The starting design was a 118-residue nanobody modelled against the endoribonuclease YoeB from Oribacterium sinus. Every structure and binding effect here is a model prediction, and experiments might show something different.

Target: MYELKFTKQASKDYKKALQSNLKDIFEKILDELEQNPYQPPTEKLLGYPIPTFSKRVNIKHRIVYNVDNENNVVKILSMWSHYETI

Starting design: EVQLQASGGGLVQPGGSLRLSCAASGIINDKVLMSWYRQAPGKQREVVATIARGGLPIYQDSVEGRFTISRDMAKNTVYLQMNSLKPEDTAVYFCNAYLAARGINDYWGQGTQVTVSS

Predicted structure:
Amino acid sequence: MYELKFTKQASKDYKKALQSNLKDIFEKILDELEQNPYQPPTEKLLGYPIPTFSKRVNIKHRIVYNVDNENNVVKILSMWSHYETI
Amino acid sequence: EVQLQASGGGLVQPGGSLRLSCAASGIINDKVLMSWYRQAPGKQREVVATIARGGLPIYQDSVEGRFTISRDMAKNTVYLQMNSLKPEDTAVYFCNAYLAARGINDYWGQGTQVTVSS
């Protein structure tokens, strides 16, 4: 099990998600990340100093996160943007 | 099963304060989203505040800075401290528990009336 932490940007995004018709989809993905952040499908993003990934929510939205395996923490970096970097 | 008991509503003057309590019977852990909703007469129920995953408090814009949501894990209770109350805050307030990993996603408490007289 992993603990989720949210950046300031991710907290703003989470508010949008909770107020949207996508609440259930976002919460299911966050639950999956708490269980196993490596569970496919997920895309590893290159160029980050720690392992960083993107999970697709739908055609427009992605969750971008990094994983600290030493402390079992998943840090959510953003949750609303579909323009996340490669 | 989760049962929720909301209390603390009442009549207050503009600028006053109230503290709502939501006592849960059943398992409340860090995977359960606890929220307060409100519904004014003739309007749709809207979310006011949520303790999201990781204990993250999230507020509707109209109440941010005035309301504080908190959770006492030992007492299995969620609170809504409402300060600087306005007539626009008049509504029935409902406590909600949301469990995304279950077949039943939402559990609702009974409403408690908050009335802010102008």

Residues are numbered sequentially along each chain, not by an antibody scheme. The nanobody sat mainly against a helical surface. Its CDR2 residues T50, A52, L56 and I58 covered a patch formed by the target's F6, S11, Y14, K15 and L18, while its R53 reached the target's acidic E27, D31 and E34. In CDR3, Y98 and A100 lay against the target's E27. The framework added polar links, from Y37 to target K23 and from D61 to target K15.

## Step 1: L33->D/N105->Y

The binder's L33, in CDR1, rested on target E27, and its N105, in CDR3, grazed target D24. For this variant, we'd expect binding far weaker than the starting design's. No reliable pose emerged. An aspartate beside E27 would plausibly be repelled, though the tyrosine may have contributed.

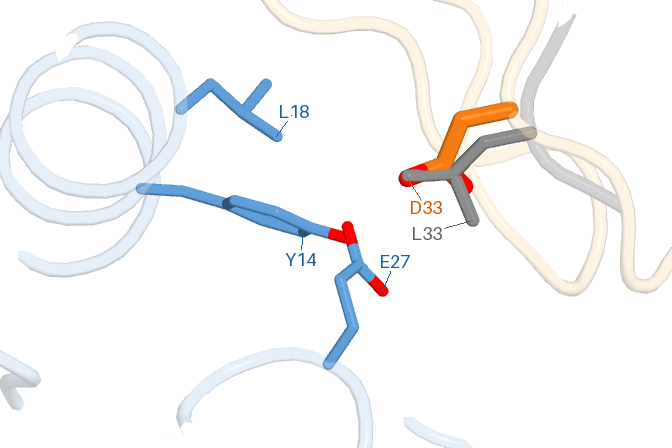
L33->D near target Y14, L18 and E27, with the old side chain gray, the new one orange and target residues blue. Dashes in these pictures mark polar contacts in a single prediction; a bond that most other predictions lack is treated as absent in the text.

## Step 2: K31->D/R53->L

The binder's K31 formed a salt bridge with target E34. Its R53 lay against target L4, F6, L30 and D31, hydrogen-bonded to the E27 backbone, and paired with the charges of E27, D31 and E34. As modelled, the swaps severely impaired binding, and the complex could not be placed with confidence. Removing positive charge and adding negative charge opposite an acidic cluster was the likely cause.

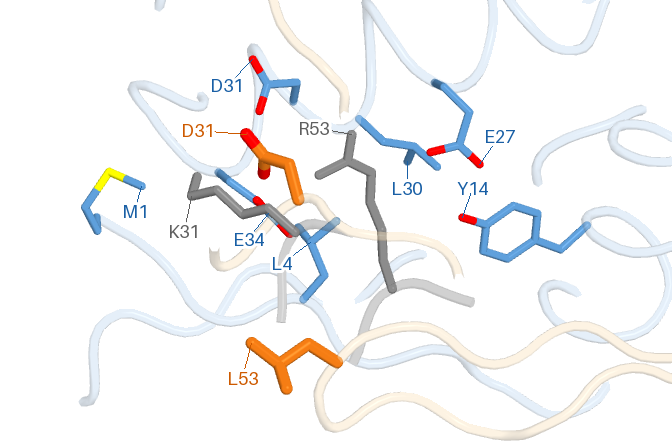
R53->L/K31->D laid onto the earlier pose, with target L4, E27, D31 and E34 among the residues drawn.

## Step 3: G54->F/A101->I

The binder's G54, in CDR2, brushed target L4, and its A101, in CDR3, brushed target D31. In prediction, this pair underperformed the current lead, still the starting design. F54 settled on target L4 and F6, while I101 found no lasting partner. The binder's R53 shifted its packing from target F6 and D31 to Y14, so the new ring may have gained contact at its neighbour's expense.

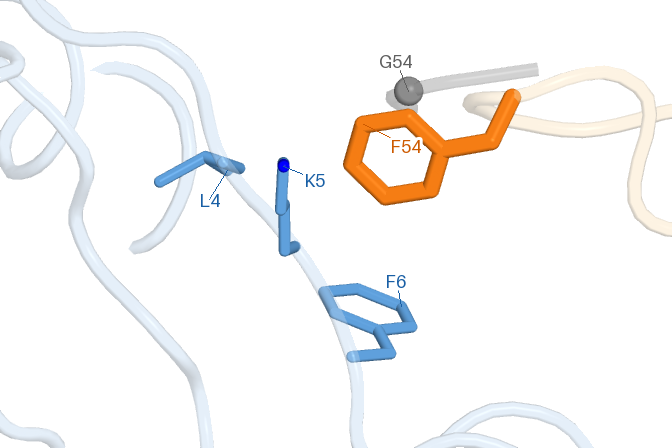
G54->F beside target L4, K5 and F6.

## Step 4: M34->L/I58->L

The binder's M34 had no stable contact with the target, and its I58 lay on target Y14 and K15. Relative to the current lead, the swaps gave a roughly equivalent predicted binder and were not kept. L34 stayed off the interface, and L58 added target S11. Elsewhere, binder V47 met target Q19 and binder K31 lost its salt bridge, so gains and losses may have cancelled.

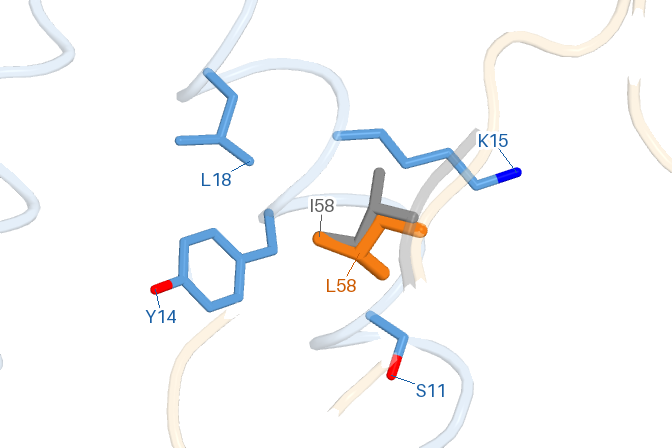
I58->L among target S11, Y14, K15 and L18.

## Step 5: L33->I/Y59->G

The binder's L33 leaned on target E27, and its Y59 made a backbone hydrogen bond to target K15. The predicted grip neither tightened nor loosened appreciably, and the lead was unchanged. Both interactions survived, although some nearby packing shifted. Isoleucine retains leucine's size and nonpolar character, and a backbone bond needs no side chain, which probably explains the tolerance.

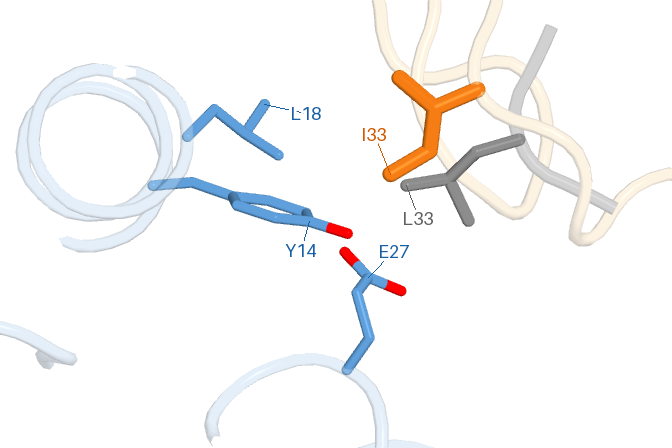
L33->I with target Y14, L18 and E27.

## Step 6: K31->R/N105->L

The binder's K31 paired with target E34, while its N105 only skimmed target D24. We'd expect this variant to bind more strongly, and it became the current lead. R31 bridged to target D31 instead. L105 made no persistent contact, but the adjacent I104 now lay on target K28. Arginine's broad charged tip may suit the acidic cluster, or CDR3 may have seated better; the swaps were not tried separately.

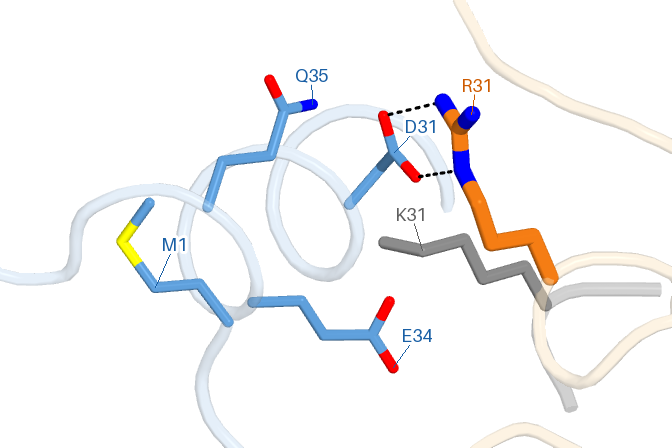
K31->R near target M1, D31, E34 and Q35.

## Step 7: I58->Y/A100->H

The binder's I58 covered target Y14 and K15, and its A100 sat against target E27 and K28. In the model, this pair greatly impaired binding. Yet Y58 added target L18 and a hydrogen bond to the S11 backbone, and H100 hydrogen-bonded to target D31. Meanwhile, binder T50 left target L18, and binder R53 lost target L4 and a backbone hydrogen bond with Y14. The larger side chains may have pushed the interface out of its earlier fit.

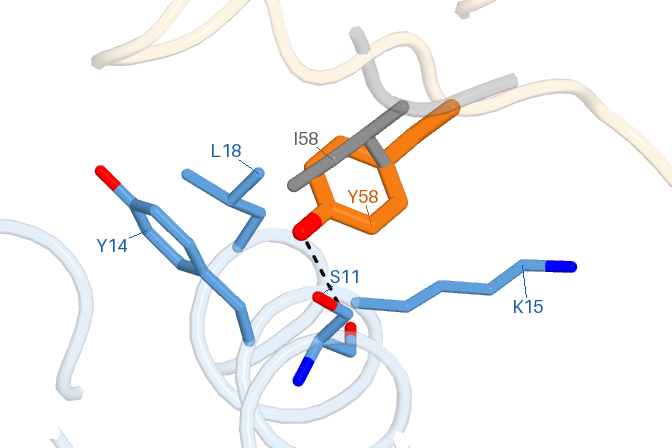
I58->Y against target S11, Y14, K15 and L18.

## Step 8: P57->L/D106->N

Neither the binder's P57, in CDR2, nor its D106, in CDR3, touched the target consistently. The variant matched the current lead in predicted binding and was set aside. The replacements also stayed clear of the target, which fits the lack of effect.

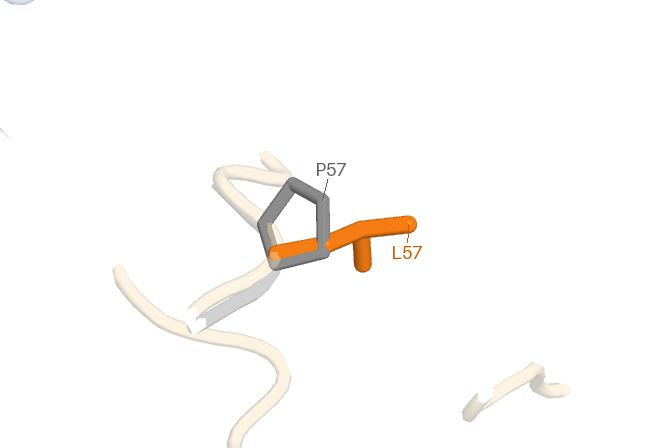
P57->L, with no target residue close enough to draw.

## Step 9: P57->L/I58->L

The binder's P57 was off the interface, and its I58 rested on target Y14 and K15. These swaps made a better predicted binder than the current lead, and both were carried forward. L57 remained out of contact, while L58 again reached target S11. In the framework, Y37 hydrogen-bonded to target K23, and V47 gained packing and a backbone hydrogen bond with target Q19.

Each swap had been neutral with another partner, I58->L on an earlier lead. Losing the rigid proline may have helped the neighbouring leucine settle, but neither can take the credit alone.

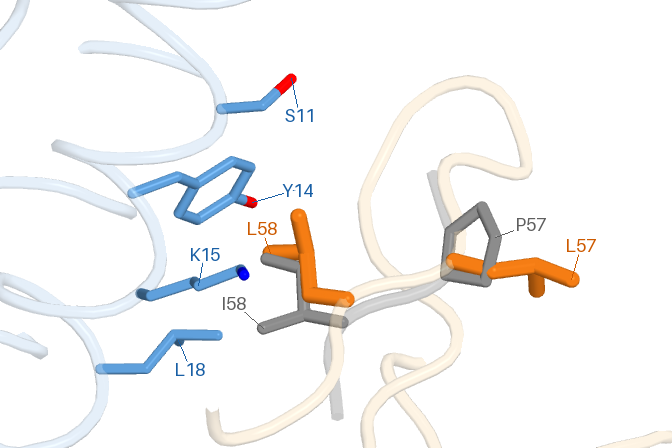
I58->L/P57->L with target S11, Y14, K15 and L18.

## Step 10: L33->Y/L58->Q

The binder's L33 contacted target E27, and its L58 spanned target S11, Y14 and K15. The modelled grip loosened drastically, leaving no trustworthy pose. Tyrosine may have been too bulky at 33, or glutamine too polar for the aromatic ring and lysine stem beneath 58.

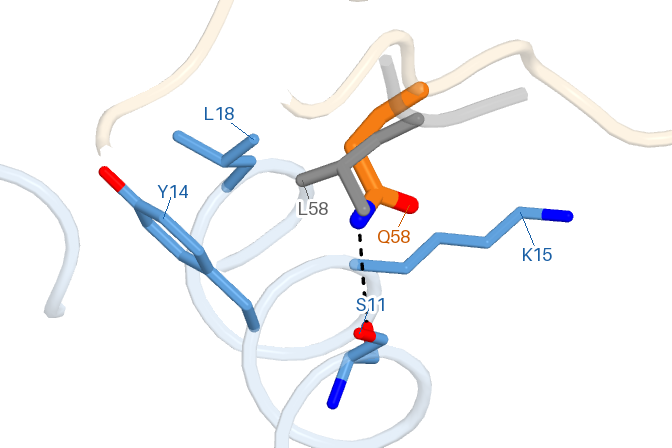
L58->Q beside target S11, Y14, K15 and L18.

## Step 11: A52->V/I104->Y

The binder's A52 sat on target Y14, and its I104 lay along target D24 and K28. Here we'd expect weaker binding than the current lead's. V52 kept Y14, but Y104 merely grazed D24. Despite some new contacts elsewhere, binder R53 lost its hold on target D31 and the E27 backbone. Extra bulk at 52 may have nudged that arginine, and the lost CDR3 packing could also have mattered.

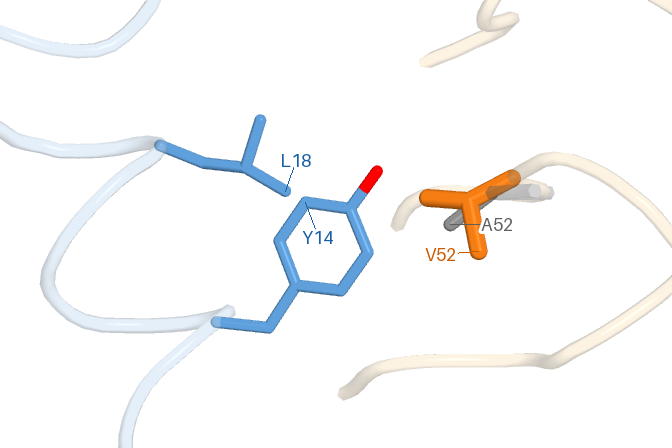
A52->V facing target Y14 and L18.

## Step 12: L33->K/L56->F

The binder's L33 lay against target E27, and its L56 against target F6 and Y14. This combination appeared to damage modelled binding badly, and its placement was uncertain. Lysine might have been expected to pair with E27, and phenylalanine to suit the aromatic patch. Shape may have mattered more than those matches, but with no dependable pose the cause stayed open.

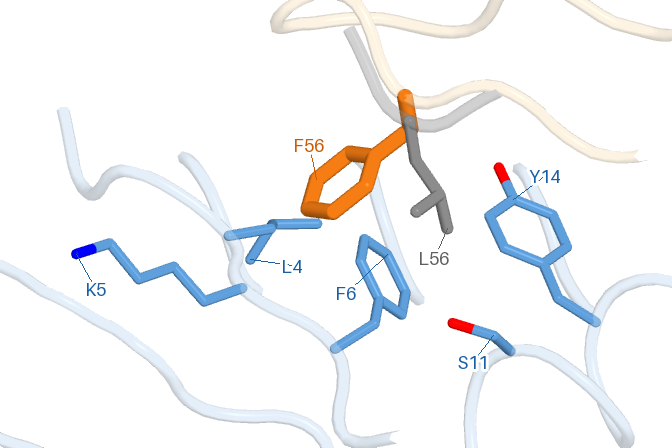
L56->F laid onto the earlier pose, with target L4, K5, F6, S11 and Y14.

## Step 13: V32->Y/R102->G

The binder's V32, in CDR1, and R102, in CDR3, both lacked a regular partner on the target. The variant outperformed the current lead in prediction and replaced it. Y32 stayed off the target, G102 just brushed target D31, and binder R53 lost its salt bridge to that aspartate. The contacts do not explain the gain; a change in loop shape is one possibility.

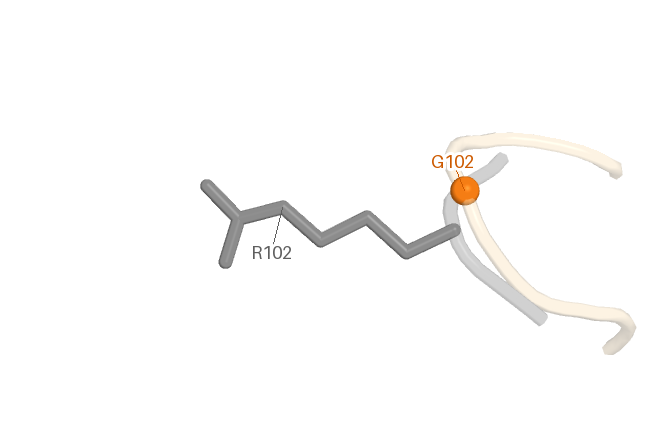
R102->G, with no target residue near enough to be shown.

## Step 14: L58->T/Y98->D

The binder's L58 covered target S11, Y14 and K15. Its Y98 lay on target K23 and E27 and hydrogen-bonded to D24. Relative to the current lead, the swaps produced a far poorer predicted binder with no credible pose. Aspartate probably suffered beside the target's D24 and E27, and threonine offered less nonpolar surface than leucine.

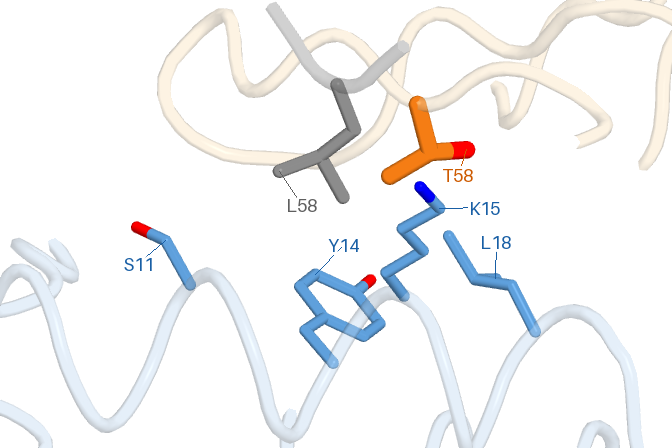
L58->T with target S11, Y14, K15 and L18.

## Step 15: L58->F/Y98->E

The same binder residues were swapped again, L58 over target Y14 and its neighbours, and Y98 over target K23, D24 and E27. The computed grip loosened sharply, and again no pose could be trusted. As in the previous step, an acid replaced the ring at 98, suggesting repulsion and lost packing. Phenylalanine may also have been too large at 58.

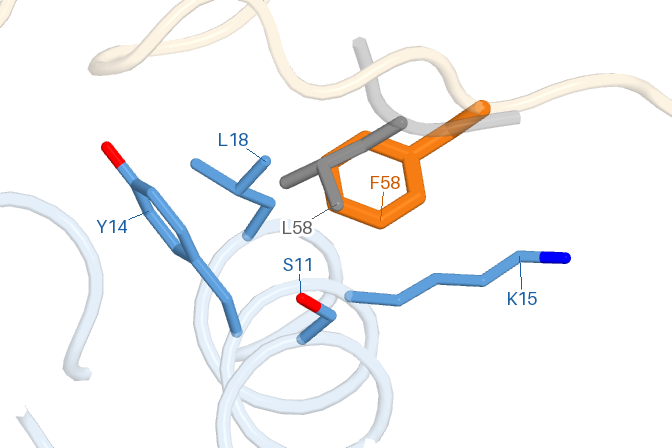
L58->F near target S11, Y14, K15 and L18.

## Step 16: N29->S/Y32->A

The binder's N29 and Y32, both in CDR1, had no sustained contact with the target. We'd expect binding on par with the current lead's, and the swaps were not adopted. Neither replacement engaged the target. The ring at 32 thus seemed dispensable, hinting that R102->G mattered more in step 13, though that swap was never tested alone.

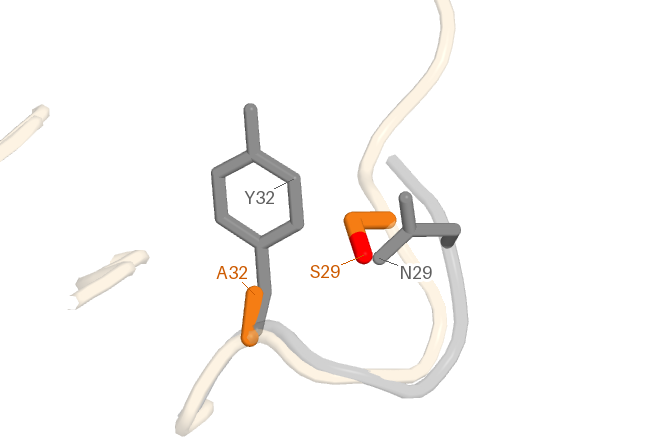
N29->S/Y32->A, with no target residue within drawing range.

## The final design

The best design came from step 13 and carried K31->R/V32->Y/P57->L/I58->L/R102->G/N105->L. It had a confidently modelled interface and was predicted to bind far better than the starting design.

Final design: EVQLQASGGGLVQPGGSLRLSCAASGIINDRYLMSWYRQAPGKQREVVATIARGGLLLYQDSVEGRFTISRDMAKNTVYLQMNSLKPEDTAVYFCNAYLAAGGILDYWGQGTQVTVSS

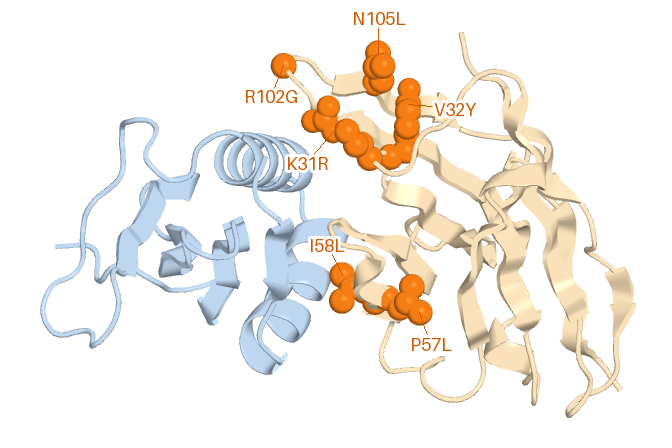
The final complex, with the target pale blue, the binder pale orange and side chains that differ from the start as orange spheres.

## What this target wants

Because swaps always came in pairs, preferences at single positions are inferences. The predictions favored positive charge facing the target's E27, D31 and E34, with arginine at binder positions 31 and 53. Over the target's F6, Y14 and L18, they favored modest side chains: T50, A52, L56 and L58 on the binder. Position 33 accepted leucine or isoleucine, while every variant with a charge or ring there fared far worse.

Along the target's K23 to K28 stretch, the favored binder residues were tyrosine at 98, alanine at 100 and isoleucine at 104. The framework completed the interface, with Y37 reaching target K23, R45 and V47 meeting target Q19, and the acidic D61 and E64 pairing with target K15. At binder position 59, the backbone appeared sufficient.

The predictions argued against acids at binder positions 31, 33 and 98, polar or aromatic replacements at 58, and added bulk at 52, 54, 56, 100 or 104. They favored preserving the fit around the binder's R53 over collecting new contacts with larger side chains.